Researcher: This site on the phosphocarrier protein HPr from Burkholderiaceae mixes hydrophobic strand residues with arginines and asparagines, so an antibody Fv must cover greasy surface while satisfying polar groups.

The target is: MATVVYFEVGAVWSQSGAYAARDALVETARRFDSDILLIANGRRGNAKDGMAISSLQVRRGTSAQVLASGPDEEAALRALLPLLQEG

The starting Fv is: VH: QVQLQESGPGLVKPSQTLSLTCSFSGFSLSTSDYEVGWIRQPSGKGLEWLAHITWVDYENYNPSLKSRLTISKDTSKNQVSLKITSVTAADTAVYFCARALGWSGAFASWGQGTLVTVSS VL: DIQMTQSTSSLSASVGDRVTITCRASQSINDNLNWYQQKPGKAVKLLIYWSSNLQSGVPSRFSGSGSGTDYTLTISSLQQEDFATYFCQQDYNYLSTFGQGTKLEIK

Predicted complex (target, then binder):
Amino acid sequence: MATVVYFEVGAVWSQSGAYAARDALVETARRFDSDILLIANGRRGNAKDGMAISSLQVRRGTSAQVLASGPDEEAALRALLPLLQEG
Amino acid sequence: QVQLQESGPGLVKPSQTLSLTCSFSGFSLSTSDYEVGWIRQPSGKGLEWLAHITWVDYENYNPSLKSRLTISKDTSKNQVSLKITSVTAADTAVYFCARALGWSGAFASWGQGTLVTVSS
Amino acid sequence: DIQMTQSTSSLSASVGDRVTITCRASQSINDNLNWYQQKPGKAVKLLIYWSSNLQSGVPSRFSGSGSGTDYTLTISSLQQEDFATYFCQQDYNYLSTFGQGTKLEIK
């Protein structure tokens, strides 16, 4: 069973820095063995795949979920939530 | 190149549990970005989505049937299974399994379907 | 729950015709709308995903359009092999639903 966290997307995701925020998220997610899924705007995507994250079309205040399943799932969520909520 | 094959009992008596299995070739459940779903079609009727399971073990069920449905996976056998409890004649249908890719819930690969008849 | 309505259950057309099939969602689905083709004895085939994206291997005479709640599938020049039943499906909130289907028959 995956660990699920509900959150609102931070302001950086609506700014010119959103591209760098996506890249930082993907690079951070890839450090973990766990599988990580991001859900927003009726879509879903692998947090380790930059194109999948871009397709979610997240903006400041978007209600979203992040799910992690694996041996380091708690550590993965602790690392990713600040990046998702930045700004 | 991705192929899915449904396996089921053919005939099930009312009140029993219907068990279905989906086997894959050209695709492994150890690969990320998958969703595997079950869809059914009663004779002469439309498609009804039942459930899916994702590569992070997130499961979703048709709300009208949720109390009777269980989806599960067996990565070592490369299989996904569906159970439907307390079946009635209304559960008679062709049952399909299908695979969606990670960027869309669109089912890109479908099995041929297996008929399940619920009859006394 | 998001209901998908295909208001036309059956449609007659001739080879060479331009055909449009419609699908309406009970609420906005942010282009999370897919189209499928089903023929007797054949596996269901994905045609269009995300409202307008053509699936690999699908002929270019098929196209999809729409946004919000209203979506269409268009076949620009109908071929003999296109006589089938067509379903729309939304996958917006993980709780997928299908339209009732539109059967396309030879006139």

Modeller: The structures and the effects on binding are all computed, not measured. Numbering is sequential along each chain. Binder residues carry VH or VL, and unmarked residues are HPr's.

Researcher: VH Tyr58 rests on Ile39 and Leu67, and VL Asn30 hydrogen-bonds to Asn41's backbone. How does VH Tyr58Ile + VL Asn30Gln bind compared with the start?

Modeller: Far more weakly, by prediction. No reliable pose emerges, so neither change can be singled out.

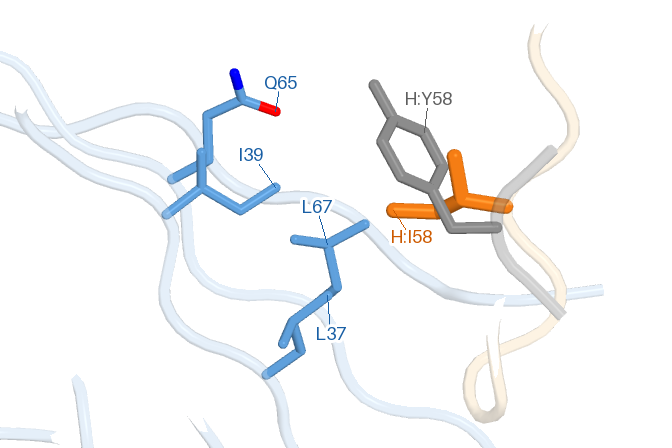
VH Tyr58Ile near Ile39 and Leu67, with the old side chain gray, the new one orange and target residues blue. Only one of the repeated predictions is pictured each time, with dashes for its possible hydrogen bonds; the description keeps to bonds found in a majority of the models.

Researcher: VL Tyr94 lies against Leu37, Ile39 and Arg44. Where does VL Tyr94Met stand?

Modeller: Far ahead in predicted binding, and it becomes the running best. Methionine keeps those partners, VL Asn93 gains a backbone-to-backbone hydrogen bond with Gly42, and VL Trp50 leaves Ser55. A flexible hydrophobic chain probably fits here better than a rigid ring.

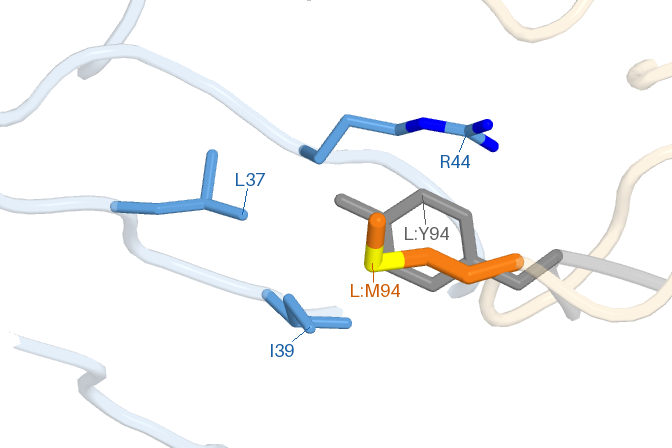
VL Tyr94Met beside Leu37, Ile39 and Arg44.

Researcher: VH Glu35 forms a salt bridge with Arg44, VH Gly102 grazes that arginine, and VH Tyr58 now meets Val4 and Leu67. Does VH Glu35Asp + VH Tyr58Asn + VH Gly102Ser compromise binding?

Modeller: Yes, severely in the model, leaving no dependable pose. The shorter aspartate may not reach Arg44, though that change isn't isolated.

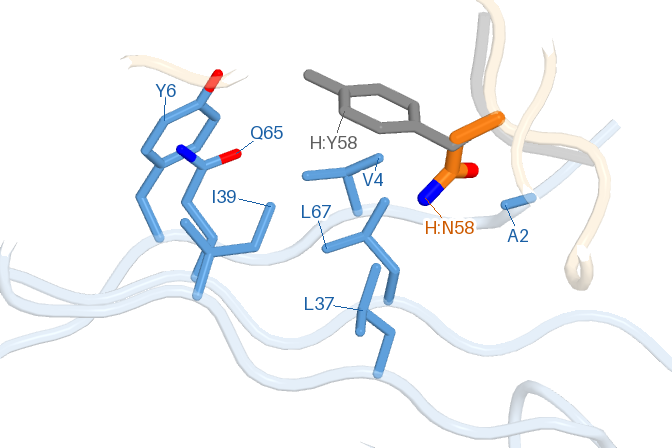
VH Tyr58Asn laid onto the earlier pose, near Val4 and Leu67.

Researcher: VL Asn32 skims Asn41, Gly42 and Arg43, while VL Met94 covers Leu37, Ile39 and Arg44. Does VL Asn32Ala + VL Met94Tyr give HPr a stronger partner?

Modeller: No, a much weaker one is predicted. Tyrosine misses Leu37, alanine misses Arg43, and VL Asp91's backbone loses its hydrogen bond to Arg44, despite gains elsewhere. Given the earlier single change, losing methionine is the likely cost.

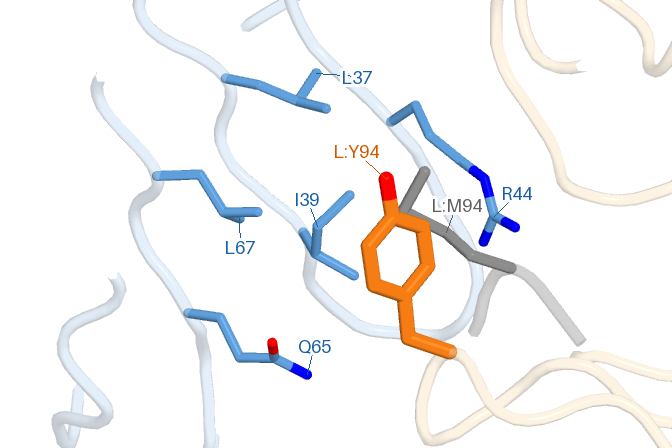
VL Met94Tyr beside Leu37, Ile39 and Arg44.

Researcher: VH Asp33 hydrogen-bonds to Asn46, VH Tyr58 meets Val4 and Leu67, and VL Asn32 skims Asn41 through Arg43. Does VH Asp33Ile + VH Tyr58Phe + VL Asn32Asp improve or worsen binding?

Modeller: It greatly worsens predicted binding, and the pose is uncertain. Isoleucine's side chain cannot hydrogen-bond to Asn46, which may contribute.

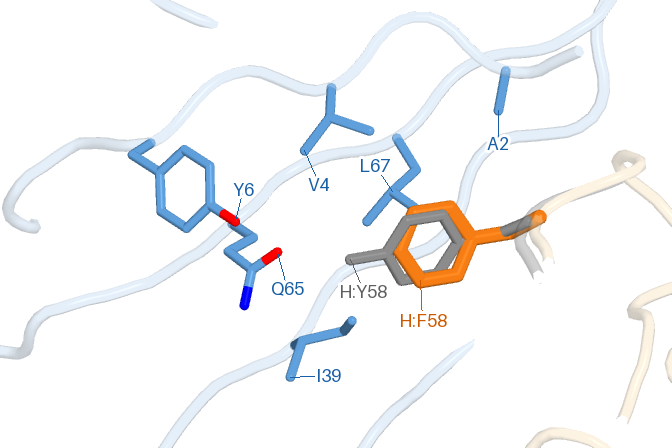
VH Tyr58Phe laid onto the earlier pose, near Val4 and Leu67.

Researcher: VH Val56 sits on Asp35, Ile36 and Leu37, VH Gly105 brushes Arg44, and VL Asp31 brushes Arg43. With VH Val56Leu + VH Gly105Ser + VL Asp31Tyr, does the binder hold on differently?

Modeller: Yes, its modelled hold is far poorer. Each replacement is larger, so crowding is plausible, but there is no trustworthy pose to check.

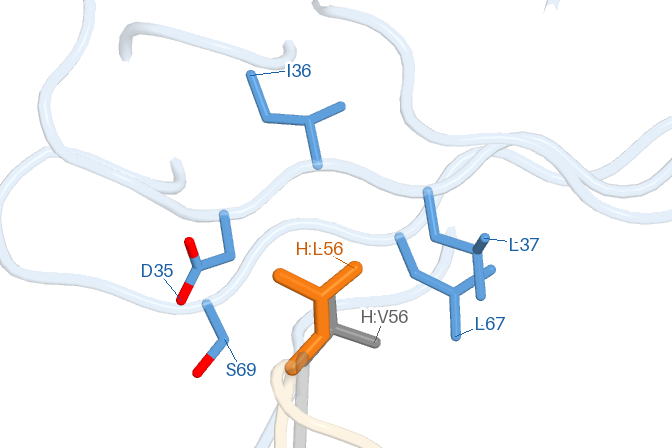
VH Val56Leu laid onto the earlier pose, near Asp35, Ile36 and Leu37.

Researcher: VH Asp33 bonds to Asn46, VH Trp55 covers Asp35, Leu37 and Asn46, and VH Val56 spans Asp35 through Leu37. How does VH Asp33His + VH Trp55Lys + VH Val56Phe bind?

Modeller: Much more weakly than the running best, the prediction says, with no settled pose. Together they probably disrupt the packing over the Leu37 strand.

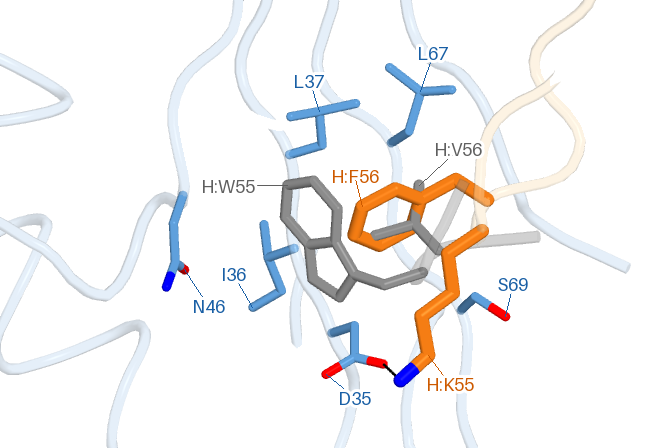
VH Val56Phe and VH Trp55Lys near Asp35, Leu37 and Asn46.

Researcher: VH Tyr58 contacts Val4 and Leu67, and VL Tyr92 lies over Asn41 and Gly42. Where does VH Tyr58Ile + VL Tyr92Asp stand?

Modeller: Far behind, as computed. Isoleucine keeps Leu67, but aspartate hardly reaches the loop, and VL Asn93 loses its Gly42 bond. That loop may prefer a broad, neutral ring, though either change could be responsible.

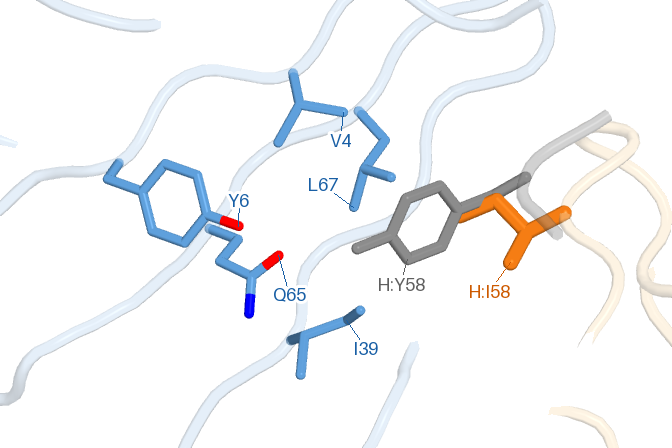
VH Tyr58Ile near Val4, Ile39 and Leu67.

Researcher: VH Thr54 has no steady contact, and VL Asn32 skims Asn41 through Arg43. Does VH Thr54Leu + VL Asn32Thr compromise binding?

Modeller: It doesn't; predicted binding strengthens, making this the running best. Leucine grazes Leu37 and Arg44, and threonine grazes Gly42 and Arg43. VL Asn30 gains hydrogen bonds to Arg43 and Gln57, and VL Trp50 regains Ser55, while VL Asp91 loses its backbone bond. The benefit may come through those neighbours.

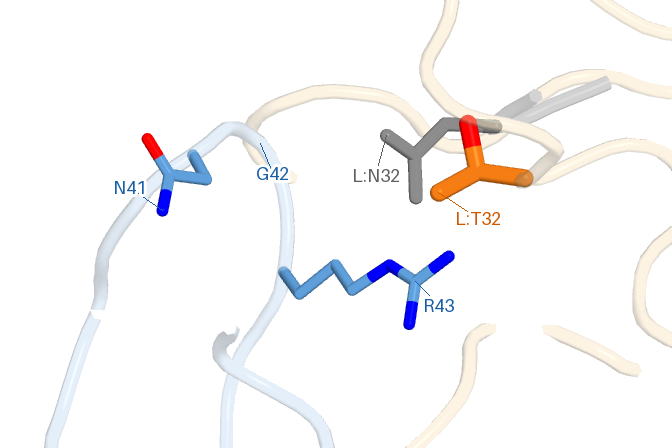
VL Asn32Thr beside Asn41, Gly42 and Arg43.

Researcher: VH Trp103 brushes Arg44 and Ala52, VL Asp91 has a salt bridge to Arg44, and VL Tyr92 covers Asn41 and Gly42. Does VH Trp103Glu + VL Asp91Phe + VL Tyr92His make a stronger partner?

Modeller: No, a far weaker one in the model. Glutamate meets Arg44 and Gly45 but sits near Asp49, phenylalanine cannot form the salt bridge, and histidine keeps only Gly42. Charge repulsion and lost contacts probably outweigh new bonds to Arg43.

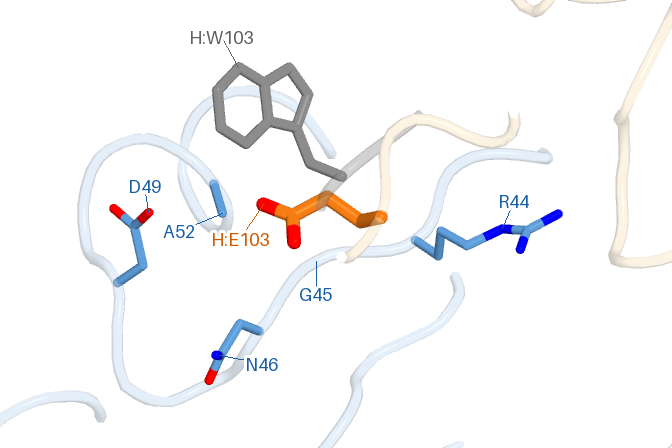
VH Trp103Glu near Arg44, Gly45 and Asp49.

Researcher: VH Tyr58 rests on Leu67, VH Gly102 has no steady contact, and VL Tyr92 covers Asn41 and Gly42. Does VH Tyr58Val + VH Gly102Glu + VL Tyr92Phe improve or worsen binding?

Modeller: Neither; the prediction looks neutral, so the running best stays. Valine only grazes Ala2 and Leu67, glutamate finds no partner, and VL Asp91 trades its Arg44 salt bridge for a backbone bond. Phenylalanine preserves the loop packing, suggesting the hydroxyl is dispensable.

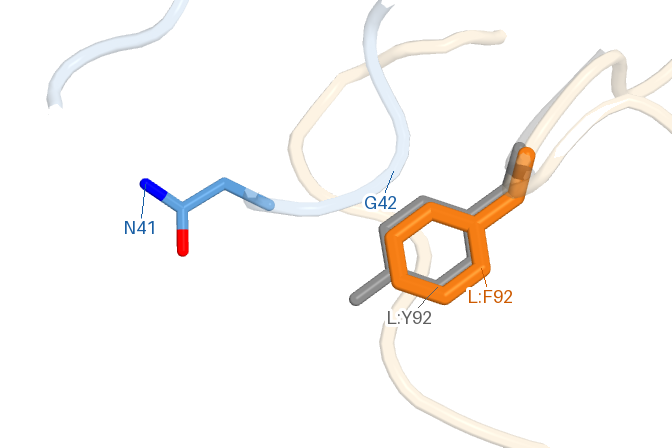
VL Tyr92Phe beside Asn41 and Gly42.

Researcher: VH Ser32 lightly touches Asp35 and Asn46. Does VH Ser32Tyr alter the binder's hold?

Modeller: Yes, it is predicted to hold less well. Tyrosine makes the same faint contacts and VL Trp50 gains Arg43, so the contacts don't explain the loss.

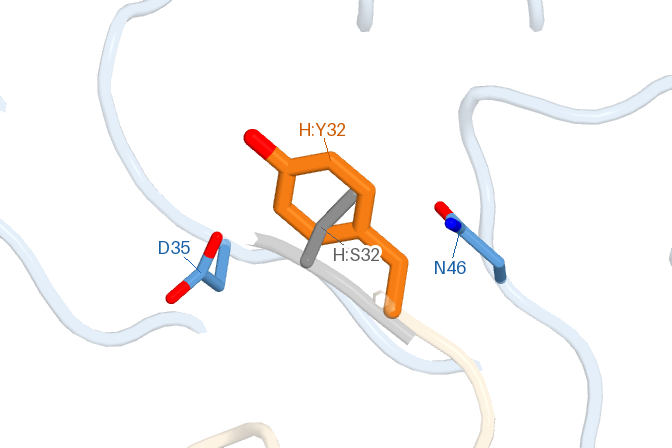
VH Ser32Tyr near Asp35 and Asn46.

Researcher: VH Leu54 grazes Leu37 and Arg44, VH Val56 spans Asp35 through Leu37, and VH Tyr58 meets Leu67. How does VH Leu54Ile + VH Val56Ile + VH Tyr58Val bind?

Modeller: About as the running best does, by prediction, and it isn't kept. VH Ile56 extends to Leu67, Ala68 and Ser69, perhaps offsetting lighter contact from VH Val58 and the loss of VH Asp57's hydrogen bond to Ser69.

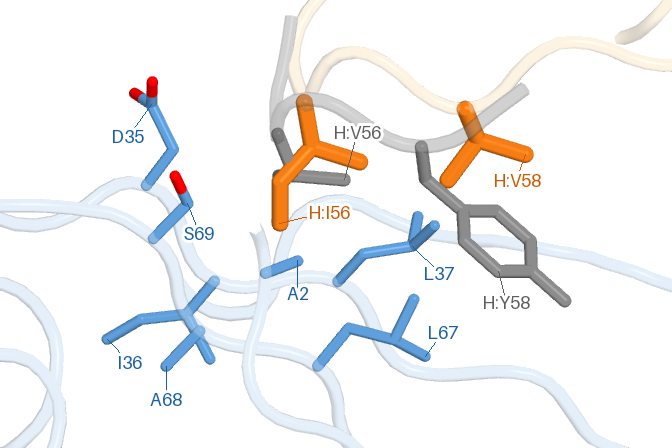
VH Val56Ile and VH Tyr58Val near Leu37, Leu67 and Ser69.

Researcher: VH Glu59 brushes Met1, VL Asn30 bonds to Asn41, Arg43 and Gln57, and VL Tyr92 covers Asn41 and Gly42. Where does VH Glu59Asp + VL Asn30Asp + VL Tyr92Phe stand?

Modeller: Level in predicted binding, so nothing carries forward. VH Asp59 leaves Met1, and phenylalanine keeps the packing. VL Asp30 adds a salt bridge to Arg43, which may balance its lost bonds to Asn41 and Gln57.

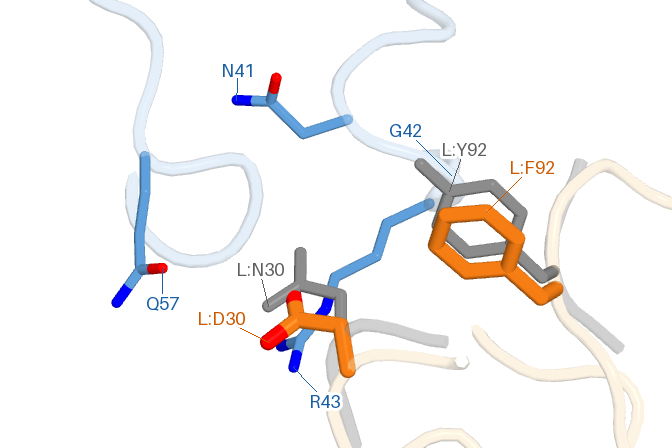
VL Asn30Asp and VL Tyr92Phe near Asn41, Gly42, Arg43 and Gln57.

Researcher: VH Leu54 grazes Leu37 and Arg44, VH Asp57 bonds to Ser69, and VH Tyr58 meets Leu67. Does VH Leu54Ile + VH Asp57Gly + VH Tyr58Val compromise binding?

Modeller: No, modelled binding is about the same, and the running best stands. The Ser69 bond disappears and the Leu67 contact thins, while VH Trp55 gains Gly45. This edge of the interface seems forgiving.

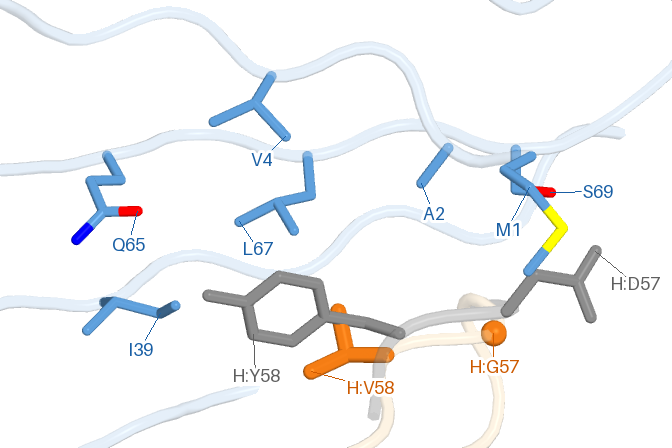
VH Asp57Gly and VH Tyr58Val near Ala2, Leu67 and Ser69.

Researcher: VH Asp33 bonds to Asn46, VH Trp55 covers Asp35, Leu37 and Asn46, and VH Ser104 brushes Arg44. Does VH Asp33Gln + VH Trp55Leu + VH Ser104Asp make a stronger partner?

Modeller: No, a much weaker one is expected. Leucine retains only Asp35, glutamine scarcely meets Asn46, and aspartate merely brushes Arg44. Losing tryptophan's broad surface is a plausible cause, though not an isolated one.

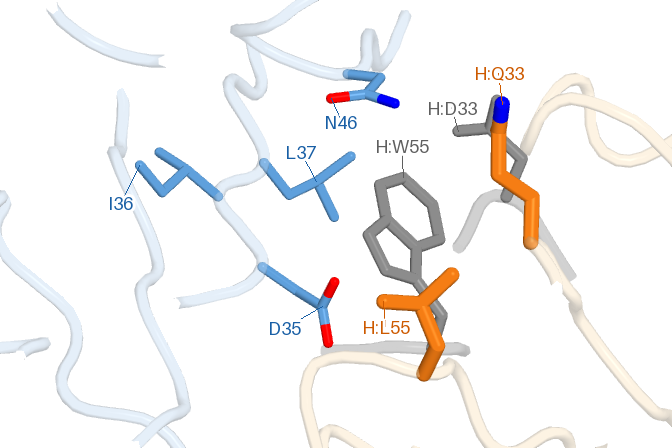
VH Trp55Leu and VH Asp33Gln near Asp35, Leu37 and Asn46.

Researcher: VH Asp33 bonds to Asn46, VH Glu59 brushes Met1, and VH Trp103 brushes Arg44 and Ala52. Does VH Asp33Gln + VH Glu59Ala + VH Trp103Asn improve or worsen binding?

Modeller: It improves predicted binding and becomes the running best. Asparagine nestles against Gly45 and Ala52 and hydrogen-bonds to Asp49 and Asn46's backbone. Glutamine keeps the Asn46 bond, alanine has no steady contact, and VL Asp91 regains its backbone bond. A small amide probably suits this polar patch, but the changes share the credit.

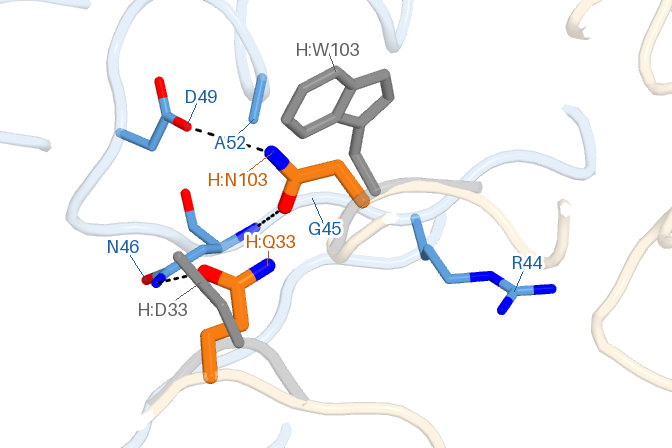
VH Trp103Asn and VH Asp33Gln near Gly45, Asn46, Asp49 and Ala52.

Researcher: VH Val56 spans Asp35 through Leu37, and VL Thr32 skims Gly42 and Arg43. With VH Val56Ile + VL Thr32Asn, does the binder hold on differently?

Modeller: Yes, its computed hold weakens. Isoleucine adds Leu67 and asparagine bonds to Asn41's backbone, but VL Asn30 loses Gln57. That bond appears alongside threonine and leaves with it, so threonine may help position its loop.

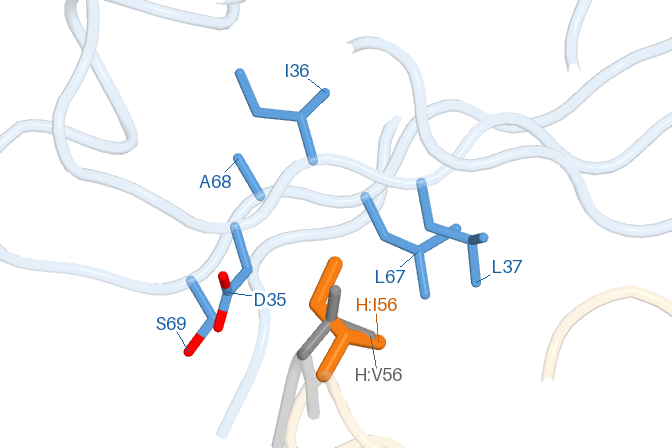
VH Val56Ile near Asp35, Ile36, Leu37 and Leu67.

Researcher: Which design ranks best overall?

Modeller: The one carrying VH Asp33Gln + VH Thr54Leu + VH Glu59Ala + VH Trp103Asn + VL Asn32Thr + VL Tyr94Met. It is predicted to bind far better than the start, with a confidently modelled interface.

Its sequence is: VH: QVQLQESGPGLVKPSQTLSLTCSFSGFSLSTSQYEVGWIRQPSGKGLEWLAHILWVDYANYNPSLKSRLTISKDTSKNQVSLKITSVTAADTAVYFCARALGNSGAFASWGQGTLVTVSS VL: DIQMTQSTSSLSASVGDRVTITCRASQSINDTLNWYQQKPGKAVKLLIYWSSNLQSGVPSRFSGSGSGTDYTLTISSLQQEDFATYFCQQDYNMLSTFGQGTKLEIK

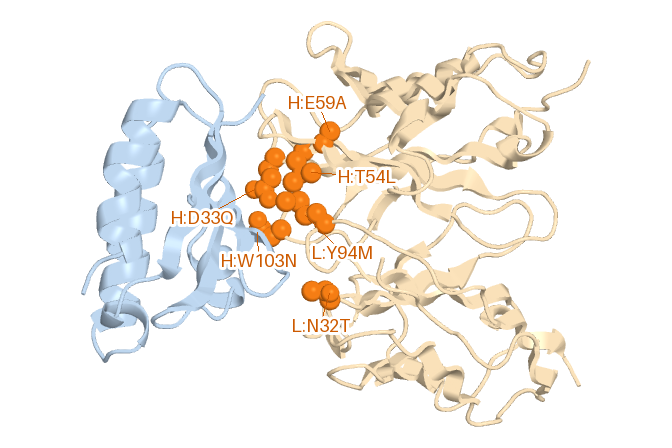
The final complex, with HPr pale blue, the binder pale orange and side chains differing from the start as orange spheres.

Researcher: What does this target want from a binder?

Modeller: The predictions favor hydrophobic cover over the strands: broad VH Trp55 and compact VH Val56 around Leu37, and flexible VL Met94 against Ile39 and Arg44, the only gain traced to a single change. They favor tyrosine or phenylalanine at VL 92 over Asn41 and Gly42. Among polar contacts, they favor VH Glu35 and VL Asp91 beside Arg44, neutral amides at VH 33 and VH 103 near Asn46 and Asp49, and asparagine or aspartate at VL 30 beside Arg43, perhaps supported by VL Thr32.

They argue against tyrosine at VL 94 or VH 32. Less certainly, since the changes come in groups, they disfavor replacing VH Trp55, shortening VH Glu35 or putting an acid at VH 103 next to Asp49. VH 58 tolerates valine as well as tyrosine, while isoleucine, asparagine and phenylalanine appear there only in combinations predicted to bind far more weakly.